# Substitutions in a nanobody against a PTS EIIB type-2 domain protein

The target was a PTS EIIB type-2 domain-containing protein from Eubacteriales.

Target sequence: MIMKKLKVIIACGSGAVTSTMCSGIVKEIAENNGISAEVTTCSIMEFESQHQSYDVKFTTMGYKFPEEEKYAMNIFPLITGLNAAACKEKIAQMLINAAQEK

Starting nanobody, numbered sequentially along the chain: QVQLQESGGGLVQPGGSLRLSCAASGDFDSINGVGWYRQAPGHQRELVAVKAGASFIKYTESVKGRFTISRDNARKMVYLQMNSLKPEDTAVYYCNALVILSMGEDPEYDDYWGQGTQVTVSS

Predicted complex (target, then binder):
Amino acid sequence: MIMKKLKVIIACGSGAVTSTMCSGIVKEIAENNGISAEVTTCSIMEFESQHQSYDVKFTTMGYKFPEEEKYAMNIFPLITGLNAAACKEKIAQMLINAAQEK
Amino acid sequence: QVQLQESGGGLVQPGGSLRLSCAASGDFDSINGVGWYRQAPGHQRELVAVKAGASFIKYTESVKGRFTISRDNARKMVYLQMNSLKPEDTAVYYCNALVILSMGEDPEYDDYWGQGTQVTVSS
Repeated sequence: MIMKKLKVIIACGSGAVTSTMCSGIVKEIAENNGISAEVTTCSIMEFESQHQSYDVKFTTMGYKFPEEEKYAMNIFPLITGLNAAACKEKIAQMLINAAQEK
Repeated sequence: QVQLQESGGGLVQPGGSLRLSCAASGDFDSINGVGWYRQAPGHQRELVAVKAGASFIKYTESVKGRFTISRDNARKMVYLQMNSLKPEDTAVYYCNALVILSMGEDPEYDDYWGQGTQVTVSS
């Protein structure tokens, strides 16, 4: 089976620590599950112009994804620490599902 | 609201050491993550080190094993210990803090930058 690299985008605000932390955690989750992922962080404005070319889409802000986006979720809990473990589990499952459909 | 002020920069010979300090004023307990970034002339600002949440720590590869980020909650300080300094470490170093502003229905956060401190490594 040819392993396909997932393209992941994270819509962050202007926060430097936020983008470093979230991209680092997402990469770690992908590695722990044997998933090859290319993770990109961007502003919300850049996200709106680029996101259609990505397989999995995360936000750290109050952006609401359309319901038809299968592989999109908010990852605020990583930043706030509230329910962060559950958030990491959801991220892992989403990455696994997206990788299997590629 | 948080204000950050860096200190400890200066001129040092290759192989030397410096300890950068970042004093935080205001609500230090609201700081959920801290980081150091640097910018050399003609380059974009780059990650040096981040310490955030309970256990996330990351260093850019070129400083791994030489630099250590730490946080002293009692003194409201963030530090960057820099050992085995090289000319390519020459840059303005910036402290950054991730602050949680609201834990309501829509959590709100922002970050704050210090003004920077110059580190120059030359013989």

All structures here were modeled, so every effect on binding is a prediction and not a measurement.

## V34I/G35E/F56T/D110G

This mutant was expected to reduce affinity sharply relative to the starting nanobody, which remained the parent. In CDR2, F56 had rested against target T20, M21, G24 and I25, a patch that a small threonine probably could not cover. CDR1 residues V34 and G35 had only grazed target V17, and D110 in CDR3 had no steady contact. The mutant could not be placed reliably on the target, and no single substitution could be blamed.

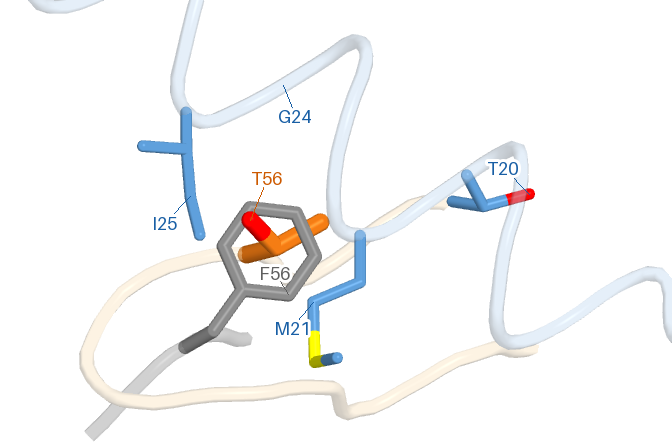
F56T beside target T20, M21, G24 and I25, with the old side chain gray, the new one orange and target residues blue. The close-ups each come from a single predicted structure, whose polar contacts are dashed; the text goes by what most predictions agree on, which may be fewer bonds.

## V34P/F56I/N96R/Y109F

A large reduction in affinity was also expected for V34P/F56I/N96R/Y109F. In CDR3, Y109 had packed against target T18, T60 and I79 and hydrogen-bonded to T60, and phenylalanine lacks its hydroxyl. Arginine brought bulk and charge to where N96 had met target V17, while the binder also lost its ring at 56 and gained a proline at 34. No dependable binding mode emerged to separate these effects.

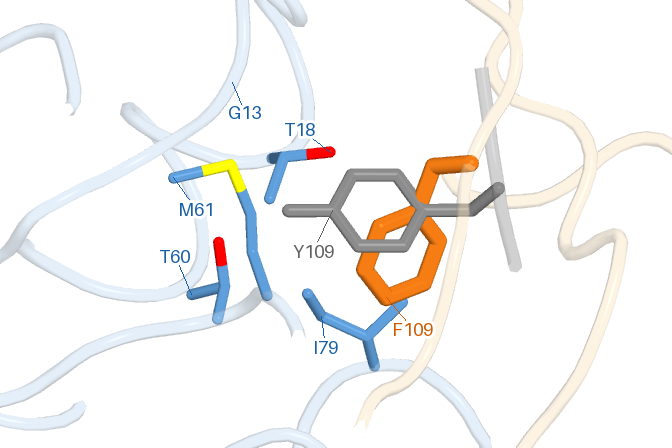
Y109F overlaid on the parent's pose, near target T18, T60, M61 and I79.

## D111E

D111E was expected to enhance affinity. The CDR3 aspartate had packed on target G15 and hydrogen-bonded to the backbone of A16. Glutamate packed along target G15, A16 and V17, bonded to the backbone of A16, V17 and T18, and formed a further hydrogen bond with T18. Binder N32 also gained contact with target T80.

Backbone NH groups exposed at the start of a helix are good partners for a carboxylate, and the extra methylene probably let this one reach them better. The mutant became the parent.

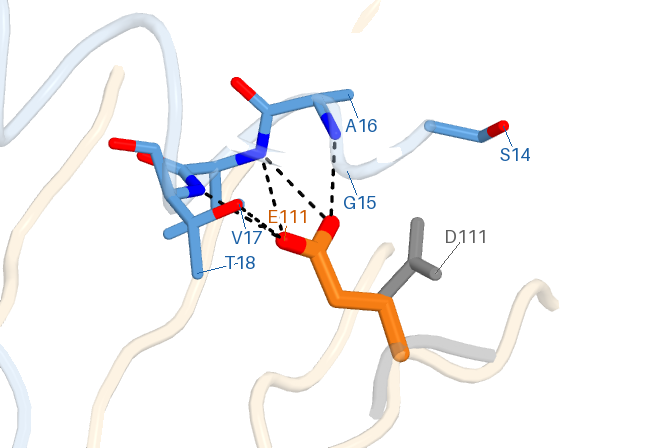
D111E alongside target S14, G15, A16, V17 and T18.

## E105D

Shortening another CDR3 acid, through E105D, was expected to reduce affinity. Neither side chain touched the target consistently, although binder N32 lost its packing on target T80. The loop may have shifted, but the contacts offered no direct explanation. The parent kept E105.

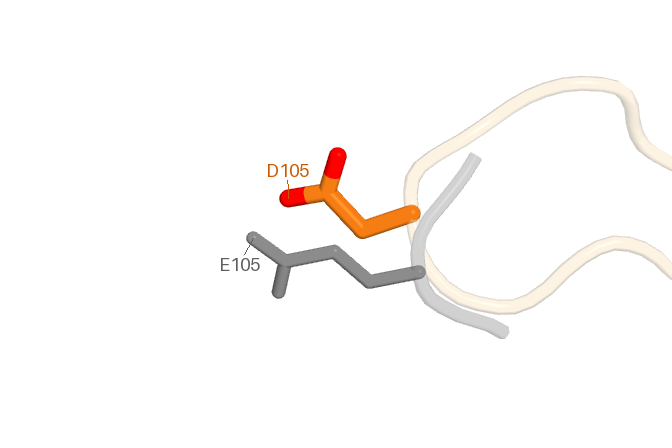
E105D, with no target residue close enough to be drawn.

## G35V/A52I/I100Y/P107K

These substitutions were expected to reduce affinity greatly and were not kept. G35 had lain near target V17 and A52, in CDR2, against M21, where branched side chains may not fit. In CDR3, I100 had packed on target I79 and T80, and P107 on F76. Tyrosine and lysine brought polar groups toward that largely nonpolar surface, though the mutant's placement was too uncertain to show their effects.

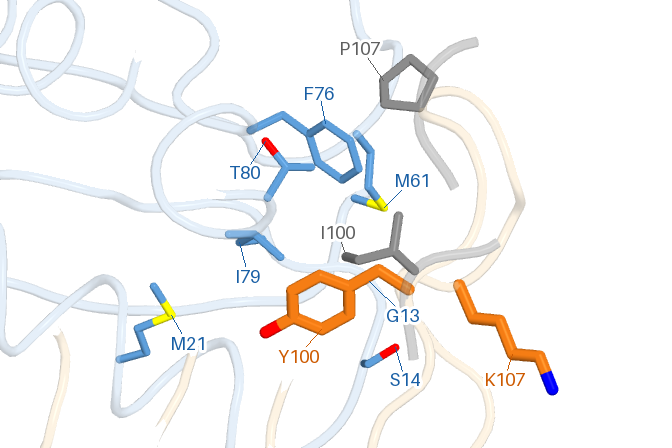
I100Y and P107K with target residues including M61, F76, I79 and T80.

## A52L

On its own, A52L was expected to cause a large drop in affinity. The alanine methyl group had packed against target M21, and with leucine there the nanobody had no convincing pose. Both residues are nonpolar, so the likely problem was lack of room against the target helix. Alanine stayed.

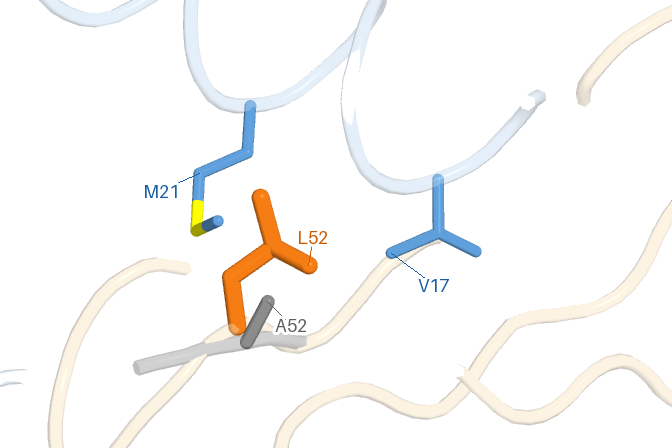
A52L superimposed on the parent's pose, beside target V17 and M21.

## L98M

Though chemically mild, L98M was expected to reduce affinity substantially and was discarded. Methionine touched the same target residues as the CDR3 leucine: V17, T18 and I79. Elsewhere, binder N32 lost contact with target T80, and framework Y37 lost its hydrogen bond to the backbone of target V17. Branched leucine may have seated the surrounding interface better than flexible methionine, although the contacts only partly explained so large an effect.

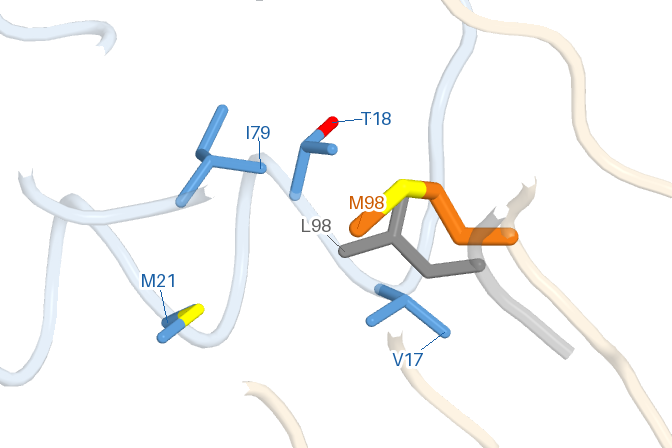
L98M among target V17, T18, M21 and I79.

## Y109K

With Y109K, affinity was expected to fall steeply. Lysine preserved the tyrosine's packing on target T18, T60, F76 and I79 and its hydrogen bond to the C12 backbone, but not the bond to T60. Binder I100 gained contact with target F76, while L98 lost target T18 and N32 lost T80. A flexible, charged chain apparently made a poor replacement for a rigid ring with a hydroxyl, and tyrosine was retained.

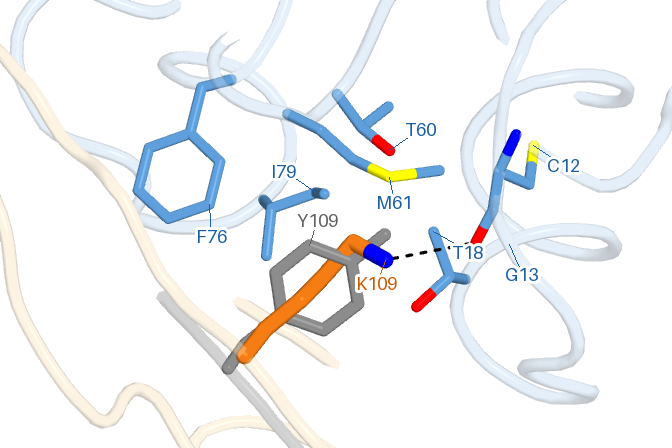
Y109K surrounded by target C12, T18, T60, F76 and I79.

## F56L/L98Q/P107L/E111L

This combination was expected to reduce affinity severely, leaving the parent unchanged. Leucine at 111 could not reproduce the glutamate's side-chain hydrogen bonds around target A16 to T18, and glutamine at 98 put an amide where leucine had met target V17 and I79. The rings of F56, on target M21 and its neighbors, and P107, on target F76, were also gone. Without a credible complex, these possible costs could not be ranked.

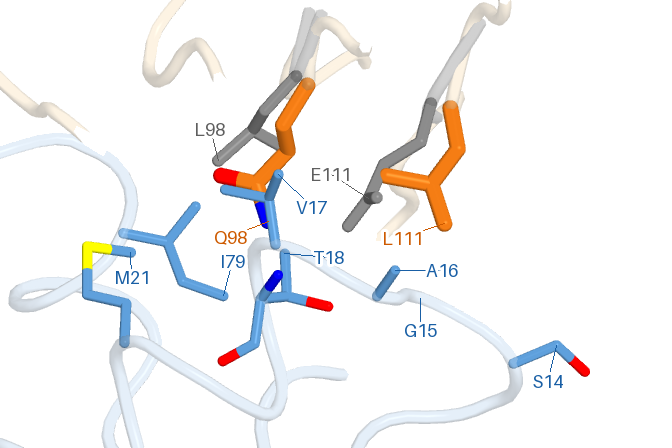
E111L and L98Q laid onto the parent's pose, near target S14 to T18, M21 and I79.

## G35N/G53I/N96W/I100N

A major loss of affinity was expected from G35N/G53I/N96W/I100N, which was set aside. G35 and CDR2 residue G53 had only brushed target V17 and M21, respectively, while N96 had packed on V17. Enlarging them all may have crowded that helix, and asparagine at 100 removed a nonpolar partner for target I79 and T80. The mutant's binding mode remained unresolved.

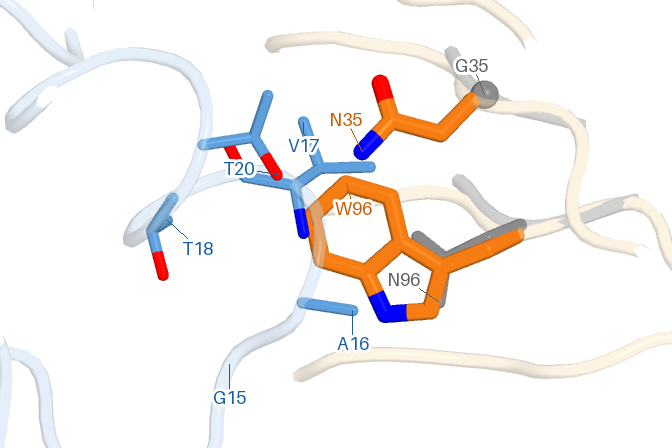
N96W and G35N overlaid on the parent's pose, beside target G15 to T18 and T20.

## N96I/L98R/I100V/P107R

Here too, affinity was expected to drop sharply. Arginines replaced L98, which had met target V17, T18 and I79, and P107, which had met F76. Burying charge against such residues is usually costly. However, the binder's contacts from 96 to target V17 and from 100 to I79 and T80 could also have suffered, and no trustworthy pose was available to tell. None of the substitutions was kept.

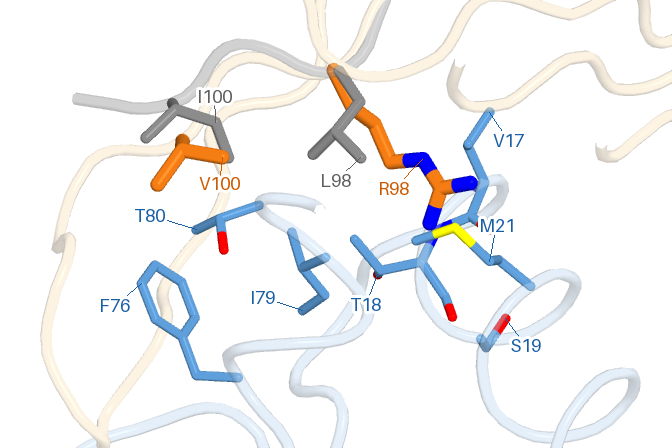
L98R and I100V placed on the parent's pose, with target V17, T18, M21, F76, I79 and T80.

## A54E/F56R/D106G/P107G

This mutant was expected to reduce affinity by a wide margin and was dropped. A54 in CDR2 and D106 in CDR3 had lacked stable target contacts, whereas F56 had covered the patch around target M21 and I25, and P107 had touched F76. Arginine may have suited that patch poorly, and adjacent glycines may have loosened CDR3. The modeling did not settle on a bound arrangement.

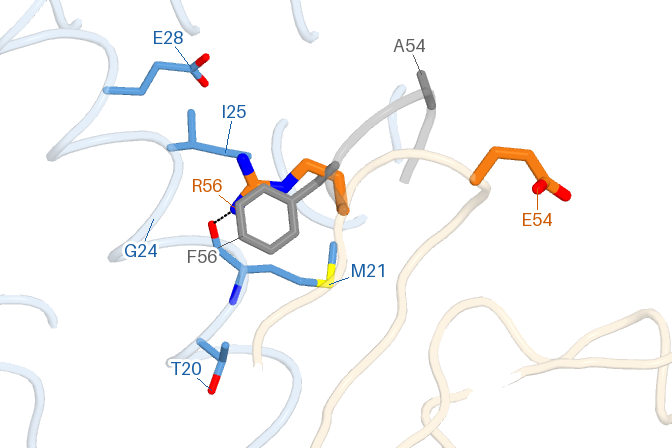
F56R and A54E near target T20, M21, G24, I25 and E28.

## A52P

A52P was expected to reduce affinity heavily. Like leucine, proline replaced the methyl group that had rested on target M21 and left no reliable pose. Its ring adds bulk, removes a backbone NH and restricts the chain, any of which could have disturbed CDR2. Both results suggested a tight site, and alanine again stayed.

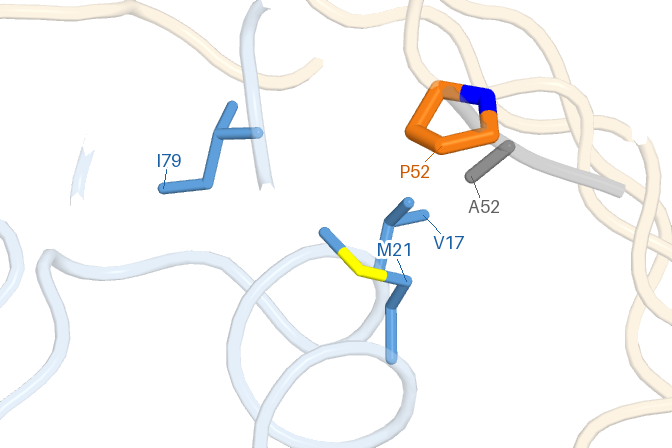
A52P next to target V17, M21 and I79.

## N32W/A54P/I100L/E108R

Together, these substitutions were expected to enhance affinity. In CDR1, W32 kept the asparagine's hydrogen bond to the backbone of target I79 and its packing on T80. L100 retained target T80 but exchanged I79 for F76. P54 made no steady contact, and R108, like the glutamate before it, only skimmed target F76. Binder Y109 gained target M61 and lost I79, while F56 lost target G24.

The tryptophan and leucine may have fitted the surface around target F76 and T80 better, and proline may have stiffened CDR2. None was tested alone, so the gain belonged to the set, which was carried forward as the new parent.

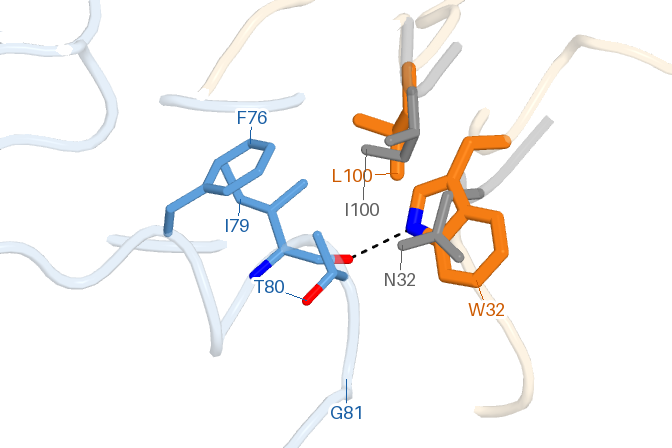
N32W and I100L beside target F76, I79, T80 and G81.

## N96G

Removing a side chain through N96G was expected to reduce affinity. Asparagine had packed on target V17, whereas glycine made no lasting contact, and binder E111 lost its packing on target A16. The asparagine probably filled space beside V17 and helped support the glutamate, so it was kept.

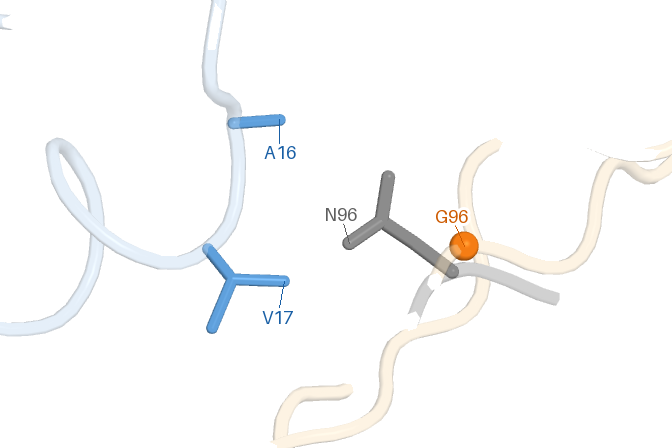
N96G near target A16 and V17.

## W32S/L98H/P107L/Y109Q

Affinity was expected to decline greatly with this mutant, and the parent stood. W32 had met target I79 and T80, L98 had met V17 and T18, and P107 and Y109 had shared M61 and F76. Serine, histidine and glutamine made these binder positions smaller or more polar, while leucine removed the proline's constraint. Lost packing was a plausible cause, but the mutant could not be positioned with confidence.

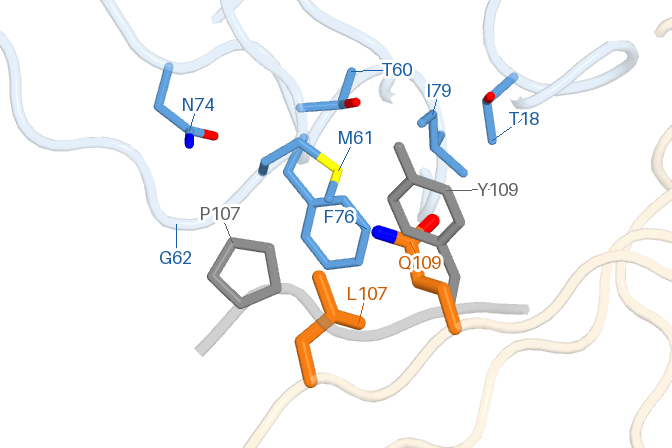
Y109Q and P107L superimposed on the parent's pose, with target T18, T60, M61, F76 and I79.

## V50I/G104A/P107Y/Y109E

V50I/G104A/P107Y/Y109E was expected to reduce affinity markedly and was not adopted. V50 in CDR2 had packed on target V17 and T20, and G104 in CDR3 had grazed F76. Both grew, as did P107 beside target M61 and F76. Glutamate at 109 put a charge where the tyrosine had lain against target T18, T60, M61 and F76. Crowding or buried charge could have accounted for the absence of a clear pose.

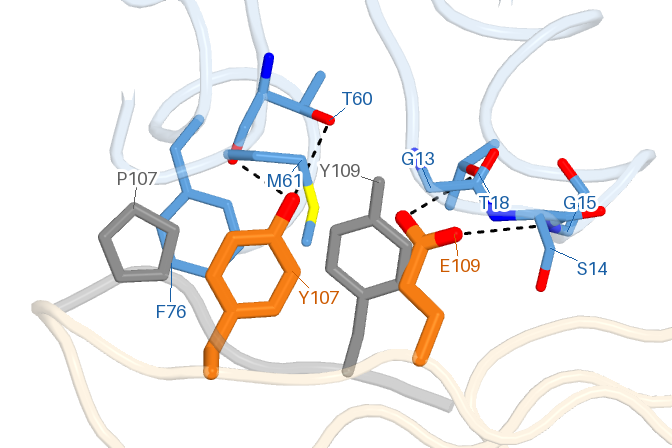
Y109E and P107Y near target T18, T60, M61 and F76.

## N96A/L98Y/Y109L/E111Q

These CDR3 substitutions were expected to bring a steep reduction in affinity. Glutamine kept the length of E111 but lost the charge that probably suited the backbone of target A16 and V17. Leucine lacked the hydroxyl of Y109, which had bonded to target T60, while alanine at 96 and tyrosine at 98 reshaped the surface facing target V17. No well-defined complex resulted, and the parent was retained.

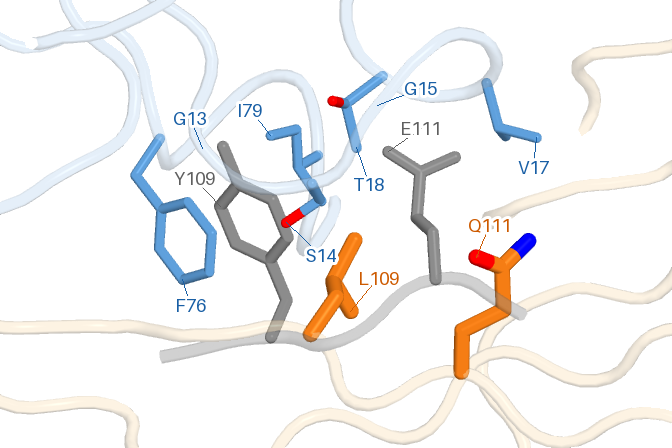
Y109L and E111Q laid onto the parent's pose, near target G13 to G15, V17, T18, F76 and I79.

## The resulting nanobody

The best design carried N32W/A54P/I100L/E108R/D111E. It was expected to enhance affinity greatly over the starting nanobody, although its modeled interface was only moderately confident.

Final sequence: QVQLQESGGGLVQPGGSLRLSCAASGDFDSIWGVGWYRQAPGHQRELVAVKAGPSFIKYTESVKGRFTISRDNARKMVYLQMNSLKPEDTAVYYCNALVLLSMGEDPRYDEYWGQGTQVTVSS

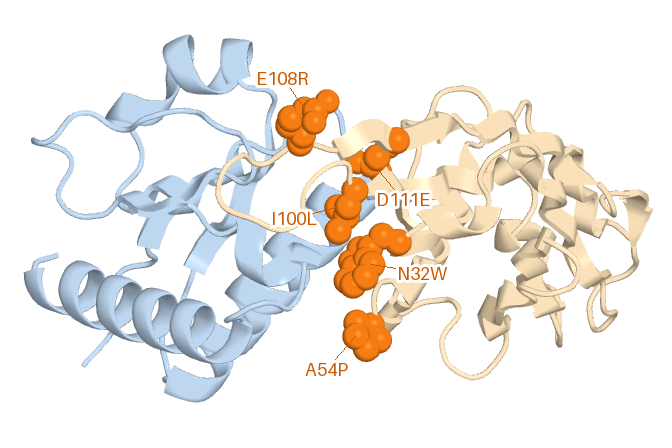
The whole final complex, with the target pale blue, the binder pale orange and side chains that differ from the start as orange spheres.

## What the predictions favored for this target

The predictions favored a carboxylate long enough to reach the start of the target helix at A16 to T18, supplied by binder E111. They also favored tyrosine at 109, which combined packing on target T18, M61 and F76 with hydrogen bonds to T60 and the C12 backbone.

Along the target helix, close fit appeared to matter. Single substitutions supported the binder's small A52 against target M21, and N96 and branched L98 against V17. Binder V50 and F56 extended this packing to target T20 and I25, while W32, L100 and P107 covered the surface around target F76 to T80. These positions were varied only in combinations, so their individual requirements were less certain. Framework Y37, L47 and W113 met target A16, V17 and T20, and CDR3 residue M103 met T80 and L82, but none was varied.

The predictions argued against leucine or proline at binder position 52, glycine at 96, methionine at 98, lysine at 109, and shortening E105 despite its lack of steady contact. More tentatively, they disfavored crowding target V17 and M21 or putting charged and polar groups against the target's nonpolar patches.